# A nanobody against a Parcubacteria GST N-terminal domain

A glycine on one of the target's β-strands is the most distinctive residue of this site: with no side chain, it offers a partner only backbone. Nearby, a helix presents an alanine and a leucine. The target is a GST N-terminal domain-containing protein from the Parcubacteria group, and the binder is a 120-residue nanobody, numbered sequentially rather than by an antibody scheme.

Target sequence: MLTLYLQPFCHYCERVLRFISEHELSVHTKDISREASVATELIALGGKRQVPYLIDETAGVSMYESADIIEYLKTHYVH

Starting nanobody: QVQLQESGGGLVQPGGSLRLSCAASGSTSLIEIIGWYRQDPGKGRELVALIYSSGIIYYAGSVKGRFTISRDNAKNTVYLEMSSLKPEDTAVYYCNAQVPVTRNRKRHFWGQGTQVTVSS

Modelled complex:
């Protein structure tokens, strides 16, 4: 299961979301601006309040940085 | 490289207490963060509590004051002592260990989970 932490008005989050949409990837999203608990969860998992942040629960990896996220998704879920 | 085994789950009445254990094996010296998540069927895993290798501890707001995380480094075991349990604490509880790979990327290891049911 893939989970992407994001927020509104985040240019880098939009780049990842566009890639997800273009390749029809199944990704759950969590918006850190909707609930304080989601932002706190992100900090606990990633170490800082920064988006986008990807968790691949099945592969057991997580990462910051939109470019790294896109390359990871491309390599493991697209070809 | 890291294997996690949970134990201690079960059925308990509201207001009761339970102690979960997570035994870690393998490359345990690499673990930066270890702790507990919980999950209802069909939902994502919710963070419950974490303990950092530095000794810093984090609790989710929903469990703060009721749950206590601790570790025994000699046994490579992490505990979750749950008290004042409520029906909404009913979930599968997973142990999770995080190992840094780079400054931007972490590897996660999960146990198989232990069921906690709070019901009268």
């Amino acid at each position: 299961m893939l989970t992407l932490y994001l927020q509104p008005f985040c240019h880098y989050c939009e780049r990842v979301l566009r890639f997800i949409s273009e390749h029809e990837l199944s990704v759950h999203t969590k918006d850190i601006s909707r609930e304080a608990s989601v932002a706190t969860e992100l900090i606990a998992l990633g170490g800082k309040r920064q988006v986008p942040y990807l968790i691949d629960e099945t592969a057991g990896v997580s990462m910051y940085e939109s470019a790294d996220i896109i390359e990871y998704l491309k390599t493991h879920y697209v070809h | 490289q890291v294997q996690l085994q949970e134990s201690g789950g079960g059925l308990v009445q509201p207001g009761g207490s339970l102690r979960l254990s997570c035994a870690a094996s393998g490359s345990t010296s690499l673990i930066e963060i270890i702790g507990w998540y919980r999950q209802d069927p069909g939902k994502g895993r919710e963070l419950v509590a974490l303990i950092y290798s530095s000794g810093i501890i984090y609790y989710a707001g929903s469990v703060k004051g009721r749950f206590t995380i601790s570790r025994d480094n000699a046994k490579n075991t992490v505990y979750l002592e749950m008290s004042s349990l409520k029906p909404e604490d009913t979930a599968v509880y997973y142990c999770n260990a995080q190992v840094p790979v780079t400054r931007n990327r972490k590897r996660h290891f999960w146990g198989q989970g232990t069921q906690v049911t709070v019901s009268s």

The structures and the effects on binding are all computational predictions, and none has been tested experimentally.

At the start, CDR3 runs along the target strand, with binder N104, K106 and H108 making backbone hydrogen bonds to target Y64, S62 and G60, respectively. Binder L50, Y52 and Y58, in CDR2, gather around target A44 on the helix. From the framework, Y37 rests on target L45, and R45 forms a salt bridge with target E57.

## The strand around target G60

The first candidate, L50I with H108L, scores above the starting design. Binder residue 50 meets target A44 either way. Leucine at 108 keeps the backbone bond and the packing on target G60 and V61, and trades histidine's hydrogen bond to target S62 for packing. A nonpolar side chain plausibly suits this patch, though neither mutation is isolated. Both enter the running best.

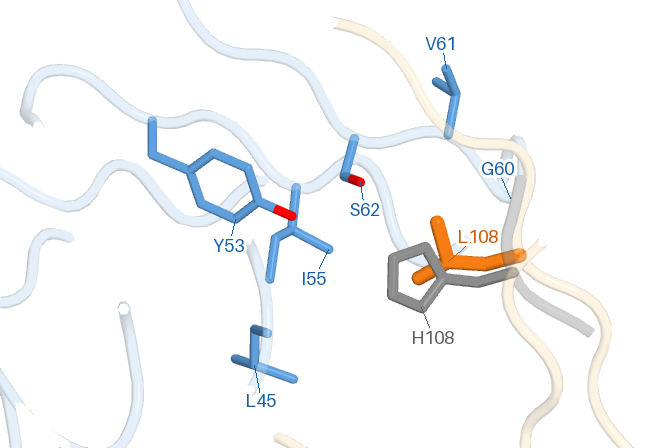
H108L near target G60, V61 and S62, with the old side chain gray, the new one orange and target residues blue. These views use one predicted model apiece and draw its polar contacts as dashes; a bond that most other predictions lack is treated as absent in the text.

Y52P, Q98S, R107L and L108T together rank about level with the running best, which stays. Proline gives up Y52's packing and hydrogen bond at target A44, S98 loses a faint touch on target L45, and T108 covers only target G60. Meanwhile L107 settles on target V61, and binder I33 and I50 replace Y37 against target L45. Gains may be offsetting losses.

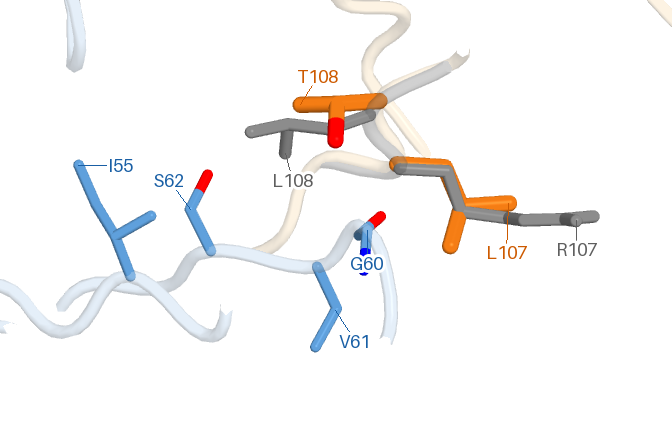
L108T and R107L beside target G60, V61 and S62.

With I50L, I56T, R103P and K106R, predicted affinity is essentially unchanged, and none is kept. R106 preserves lysine's bonds and adds one to the backbone of target G46, while P103 removes a positive charge near target K48. Residue 50 still meets target A44, and 56 stays off the interface. These favorable-looking contacts do not explain the flat result.

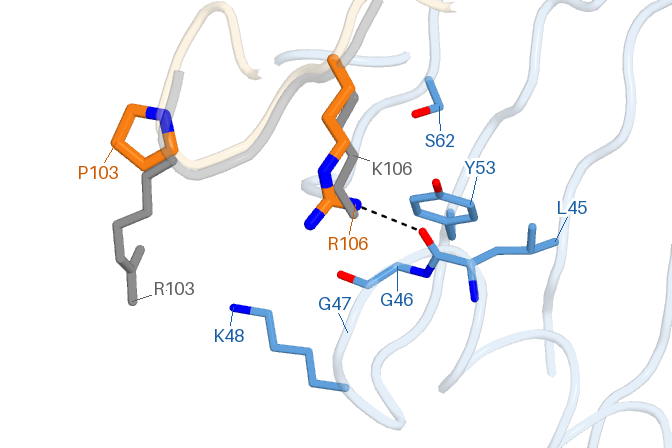
K106R and R103P with target L45, G46, K48 and S62.

Pairing I50L with L108Y ranks lower. Residue 50 keeps its contact, and the tyrosine retains the backbone bond but packs against target I55 instead of V61. Binder R105 also leaves target V61, and Y37 leaves target L45, suggesting that the larger ring shifts its neighbors.

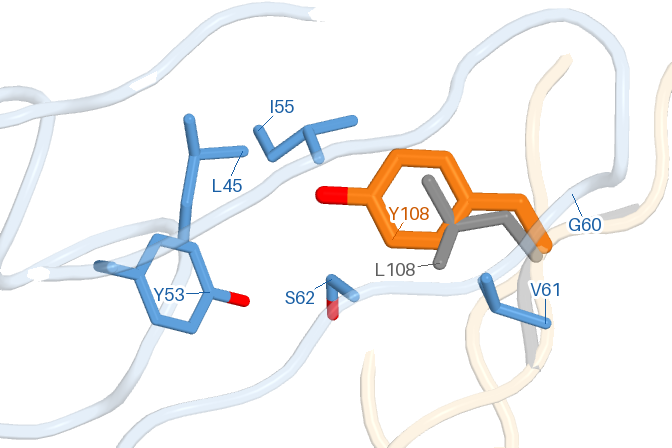
L108Y among target I55, G60, V61 and S62.

## The helix at target A44 and its neighboring strand

For Y52I with K106Y, the predicted effect is strongly negative. Y52 had bonded to the backbone of target A44, and K106 to those of target L45 and S62. The candidate cannot be placed reliably, so its contacts are unknown, but removing both the hydroxyl and the flexible amine may release the helix.

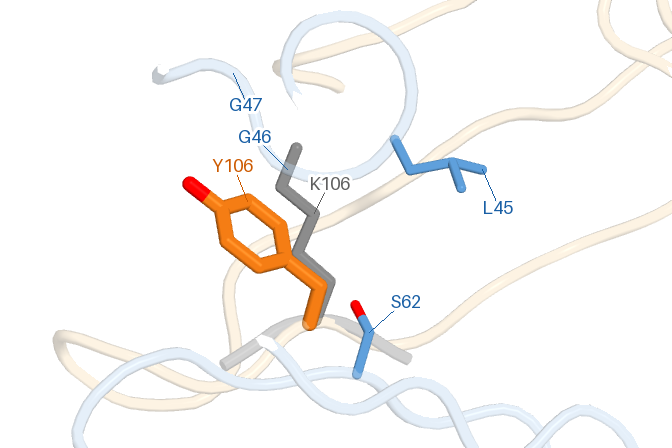
K106Y with target L45, G46, G47 and S62.

I33T, alone in CDR1, scores above the running best and is carried forward. Isoleucine only grazed target A44 and L45, and threonine makes no lasting contact. The gain belongs to this mutation, though no new interaction explains it; a smaller, more polar residue may sit more comfortably at the rim.

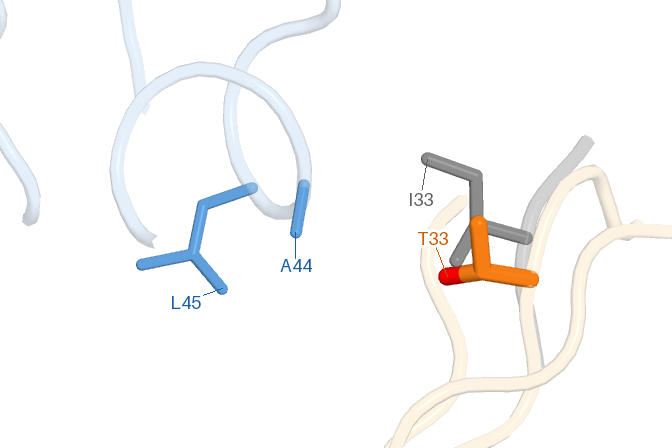
I33T beside target A44 and L45.

Combining Y52T, Q98L, N104Q and R105D decreases predicted affinity sharply, and no dependable binding geometry emerges. Y52 had held target A44, Q98 had brushed the helix, N104 had paired with target Y64, and R105 had lain across target V61 and M63. Aspartate near target D68 could be repulsive, but the blame cannot be divided.

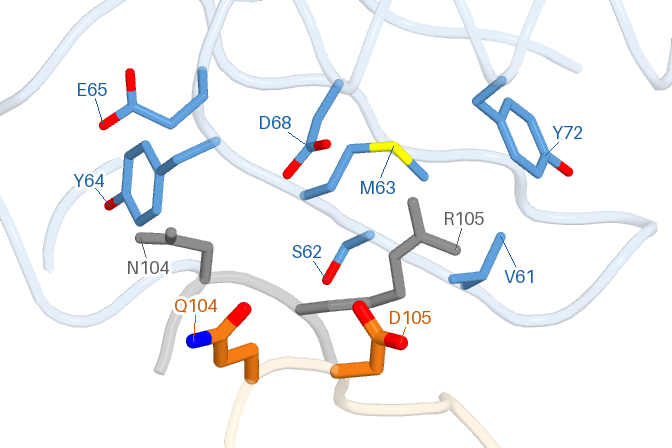
N104Q and R105D laid onto the earlier design's pose, near target M63, Y64 and D68.

The candidate with Y52V and L108T ranks far lower. Valine loses the hold on target A44, and threonine keeps target G60 but loses V61; closer packing of binder Q98 on target L45 does not rescue it. Similar losses were tolerated in the Y52P candidate, perhaps because I33 and L107 supplied packing that is absent here.

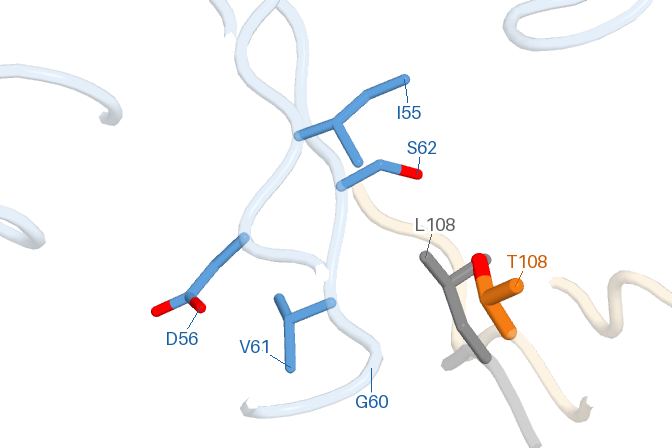
L108T near target I55, G60 and V61.

Y52E with Y58F scores below the running best. Phenylalanine preserves the packing on target T40 and A44, whereas glutamate loses contact with the target, making position 52 the likelier cause. A new salt bridge from binder R105 to target D68 does not make up the difference.

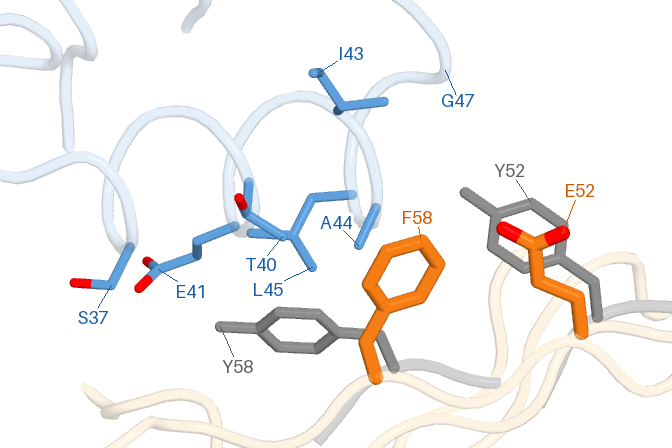
Y58F and Y52E by target T40, E41 and A44.

## The rim and target L45

The predicted effect of I50L with R103P is positive, and both join the running best. The restored leucine still rests on target A44, proline ends arginine's glancing approach to target K48, and binder W110 now lies against target E57. Relief of charge repulsion or a stiffer CDR3 might help. Yet this pair brought no gain alongside I56T and K106R, before I33T, so any benefit appears to depend on context.

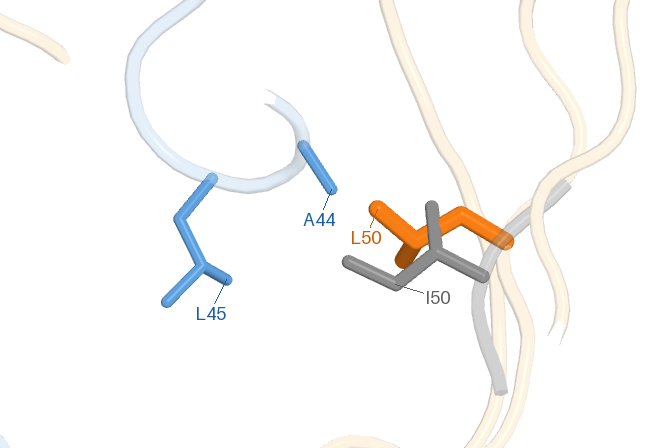
I50L next to target A44 and L45.

S53R, I56S and V99S together rank higher and are retained. None of these CDR2 and CDR3 positions has a steady target contact before or after, so the interface offers no explanation. Replacing nonpolar side chains with serine may influence the loops themselves.

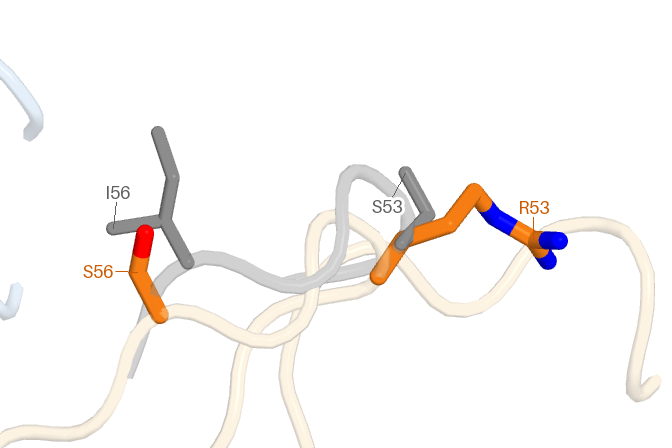
S53R and I56S, with no target residue close enough to draw.

With S54D, I57T, Q98M and T102S, predicted affinity increases, and all are carried forward. Glutamine at 98 only skimmed target L45 and S62, whereas methionine packs against that leucine, a natural partner for a flexible nonpolar chain. The other positions stay out of contact. Q98M is thus the visible explanation, although it is not isolated.

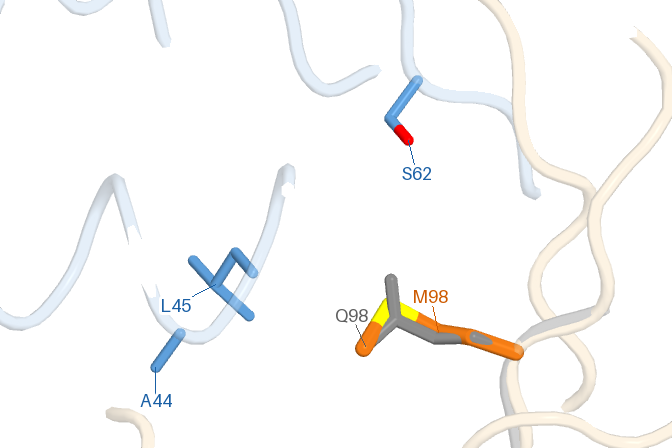
Q98M with target A44, L45 and S62.

## The CDR2 face and the CDR3 strand

L50F, Y52F and R105K score far below the running best, leaving the pose uncertain. L50 had sat on target A44, Y52 had bonded to its backbone, and R105 had covered target V61 and M63. Crowding at 50, the missing hydroxyl at 52 or altered packing at 105 could each contribute.

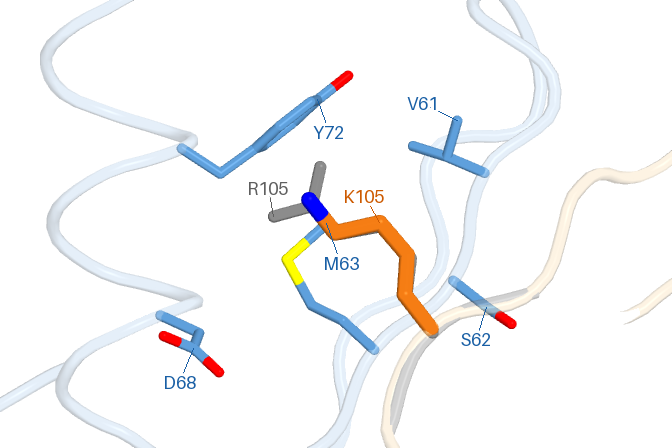
R105K near target V61, M63 and D68.

Y58R with R107W has a large negative predicted effect, with no trustworthy placement on the target. Y58 had covered target T40 and A44, while R107 scarcely reached target G60. Exchanging a packed ring for a charge seems costly, though the bulky tryptophan may also interfere.

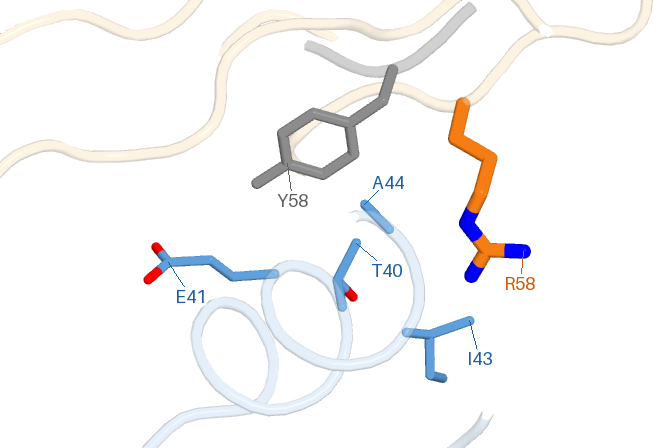
Y58R beside target T40 and A44.

N104S plus R107G ranks lower. Serine keeps the backbone bond to target Y64 and gains a hydrogen bond to target D68, but loses asparagine's packing on target Y64 and E65. Residue 107 still only grazes target G60. Lost packing or glycine's flexibility could account for the decline.

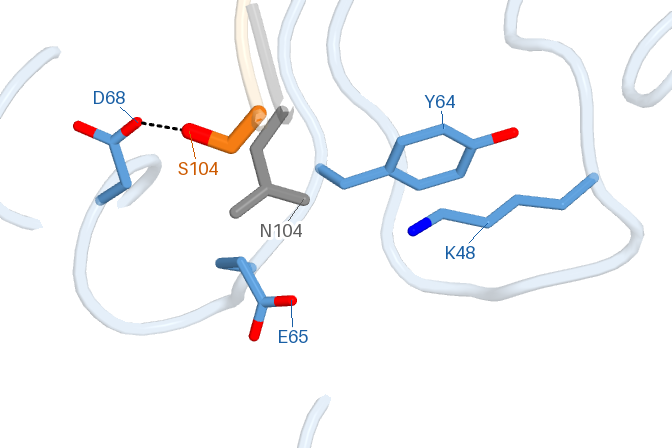
N104S with target Y64, E65 and D68.

With L50K and Y58K, predicted affinity decreases steeply, and the complex cannot be modeled with confidence. Both original side chains packed against target A44, with Y58 also on target T40. Charged lysines are probably poor partners for that small, largely nonpolar surface.

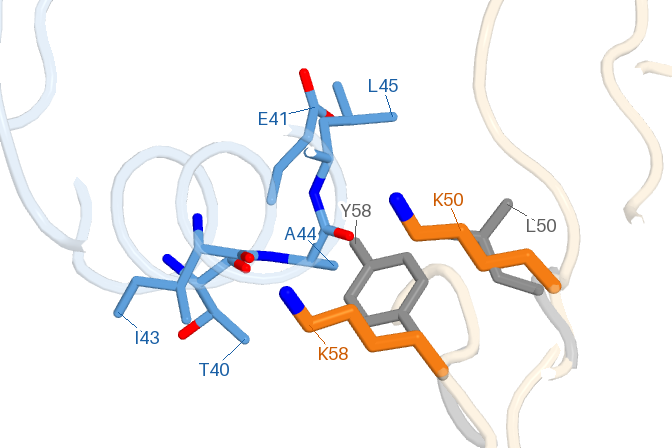
Y58K and L50K laid onto the earlier design's pose, by target T40, A44 and L45.

R107G with L108G ranks far lower and yields no reliable pose. R107 made little contact, but L108 both bonded to target G60 and covered G60 and V61. Consecutive glycines remove that cover and probably loosen the backbone that pairs with the strand.

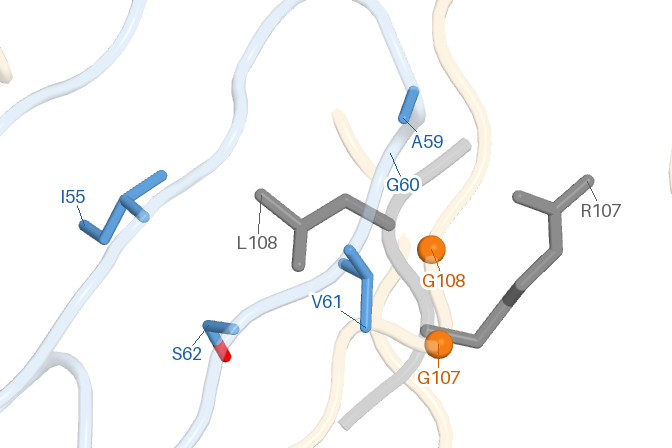
L108G and R107G laid onto the earlier design's pose, near target G60, V61 and S62.

## The whole interface

The overall best is the candidate that adds S54D, I57T, Q98M and T102S. It also carries I33T, S53R, I56S, V99S, R103P and H108L, with position 50 back to leucine. It ranks far higher than the start, and its interface is confidently predicted.

Final nanobody: QVQLQESGGGLVQPGGSLRLSCAASGSTSLIETIGWYRQDPGKGRELVALIYRDGSTYYAGSVKGRFTISRDNAKNTVYLEMSSLKPEDTAVYYCNAMSPVSPNRKRLFWGQGTQVTVSS

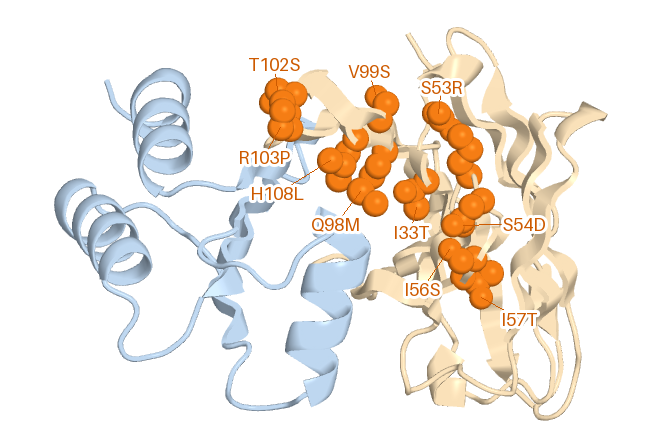
The final complex, with the target pale blue, the binder pale orange and side chains that differ from the start as orange spheres.

The predictions favor a binder that holds both strand and helix. Along the strand, binder 104, 106 and 108 pair with the backbone of target Y64, S62 and G60. The favored side chains are asparagine at 104, arginine at 105 across target V61 and M63, a long basic residue at 106 reaching the helix backbone, and a medium-sized aliphatic residue at 108.

On the helix, the models favor leucine or isoleucine at binder 50, tyrosine at 52 to bond with target A44, an aromatic ring at 58, and nonpolar L47 and M98 against target L45. Framework R45 and W110 hold target E57, and threonine is preferred to isoleucine at binder 33.

The predictions argue against charges at binder 50, 52 and 58, glycines at 107 and 108, tyrosine at 108, and losing Y52 without compensating packing. Those cautions all come from combined mutations, so they are firmer as a pattern than at any single position.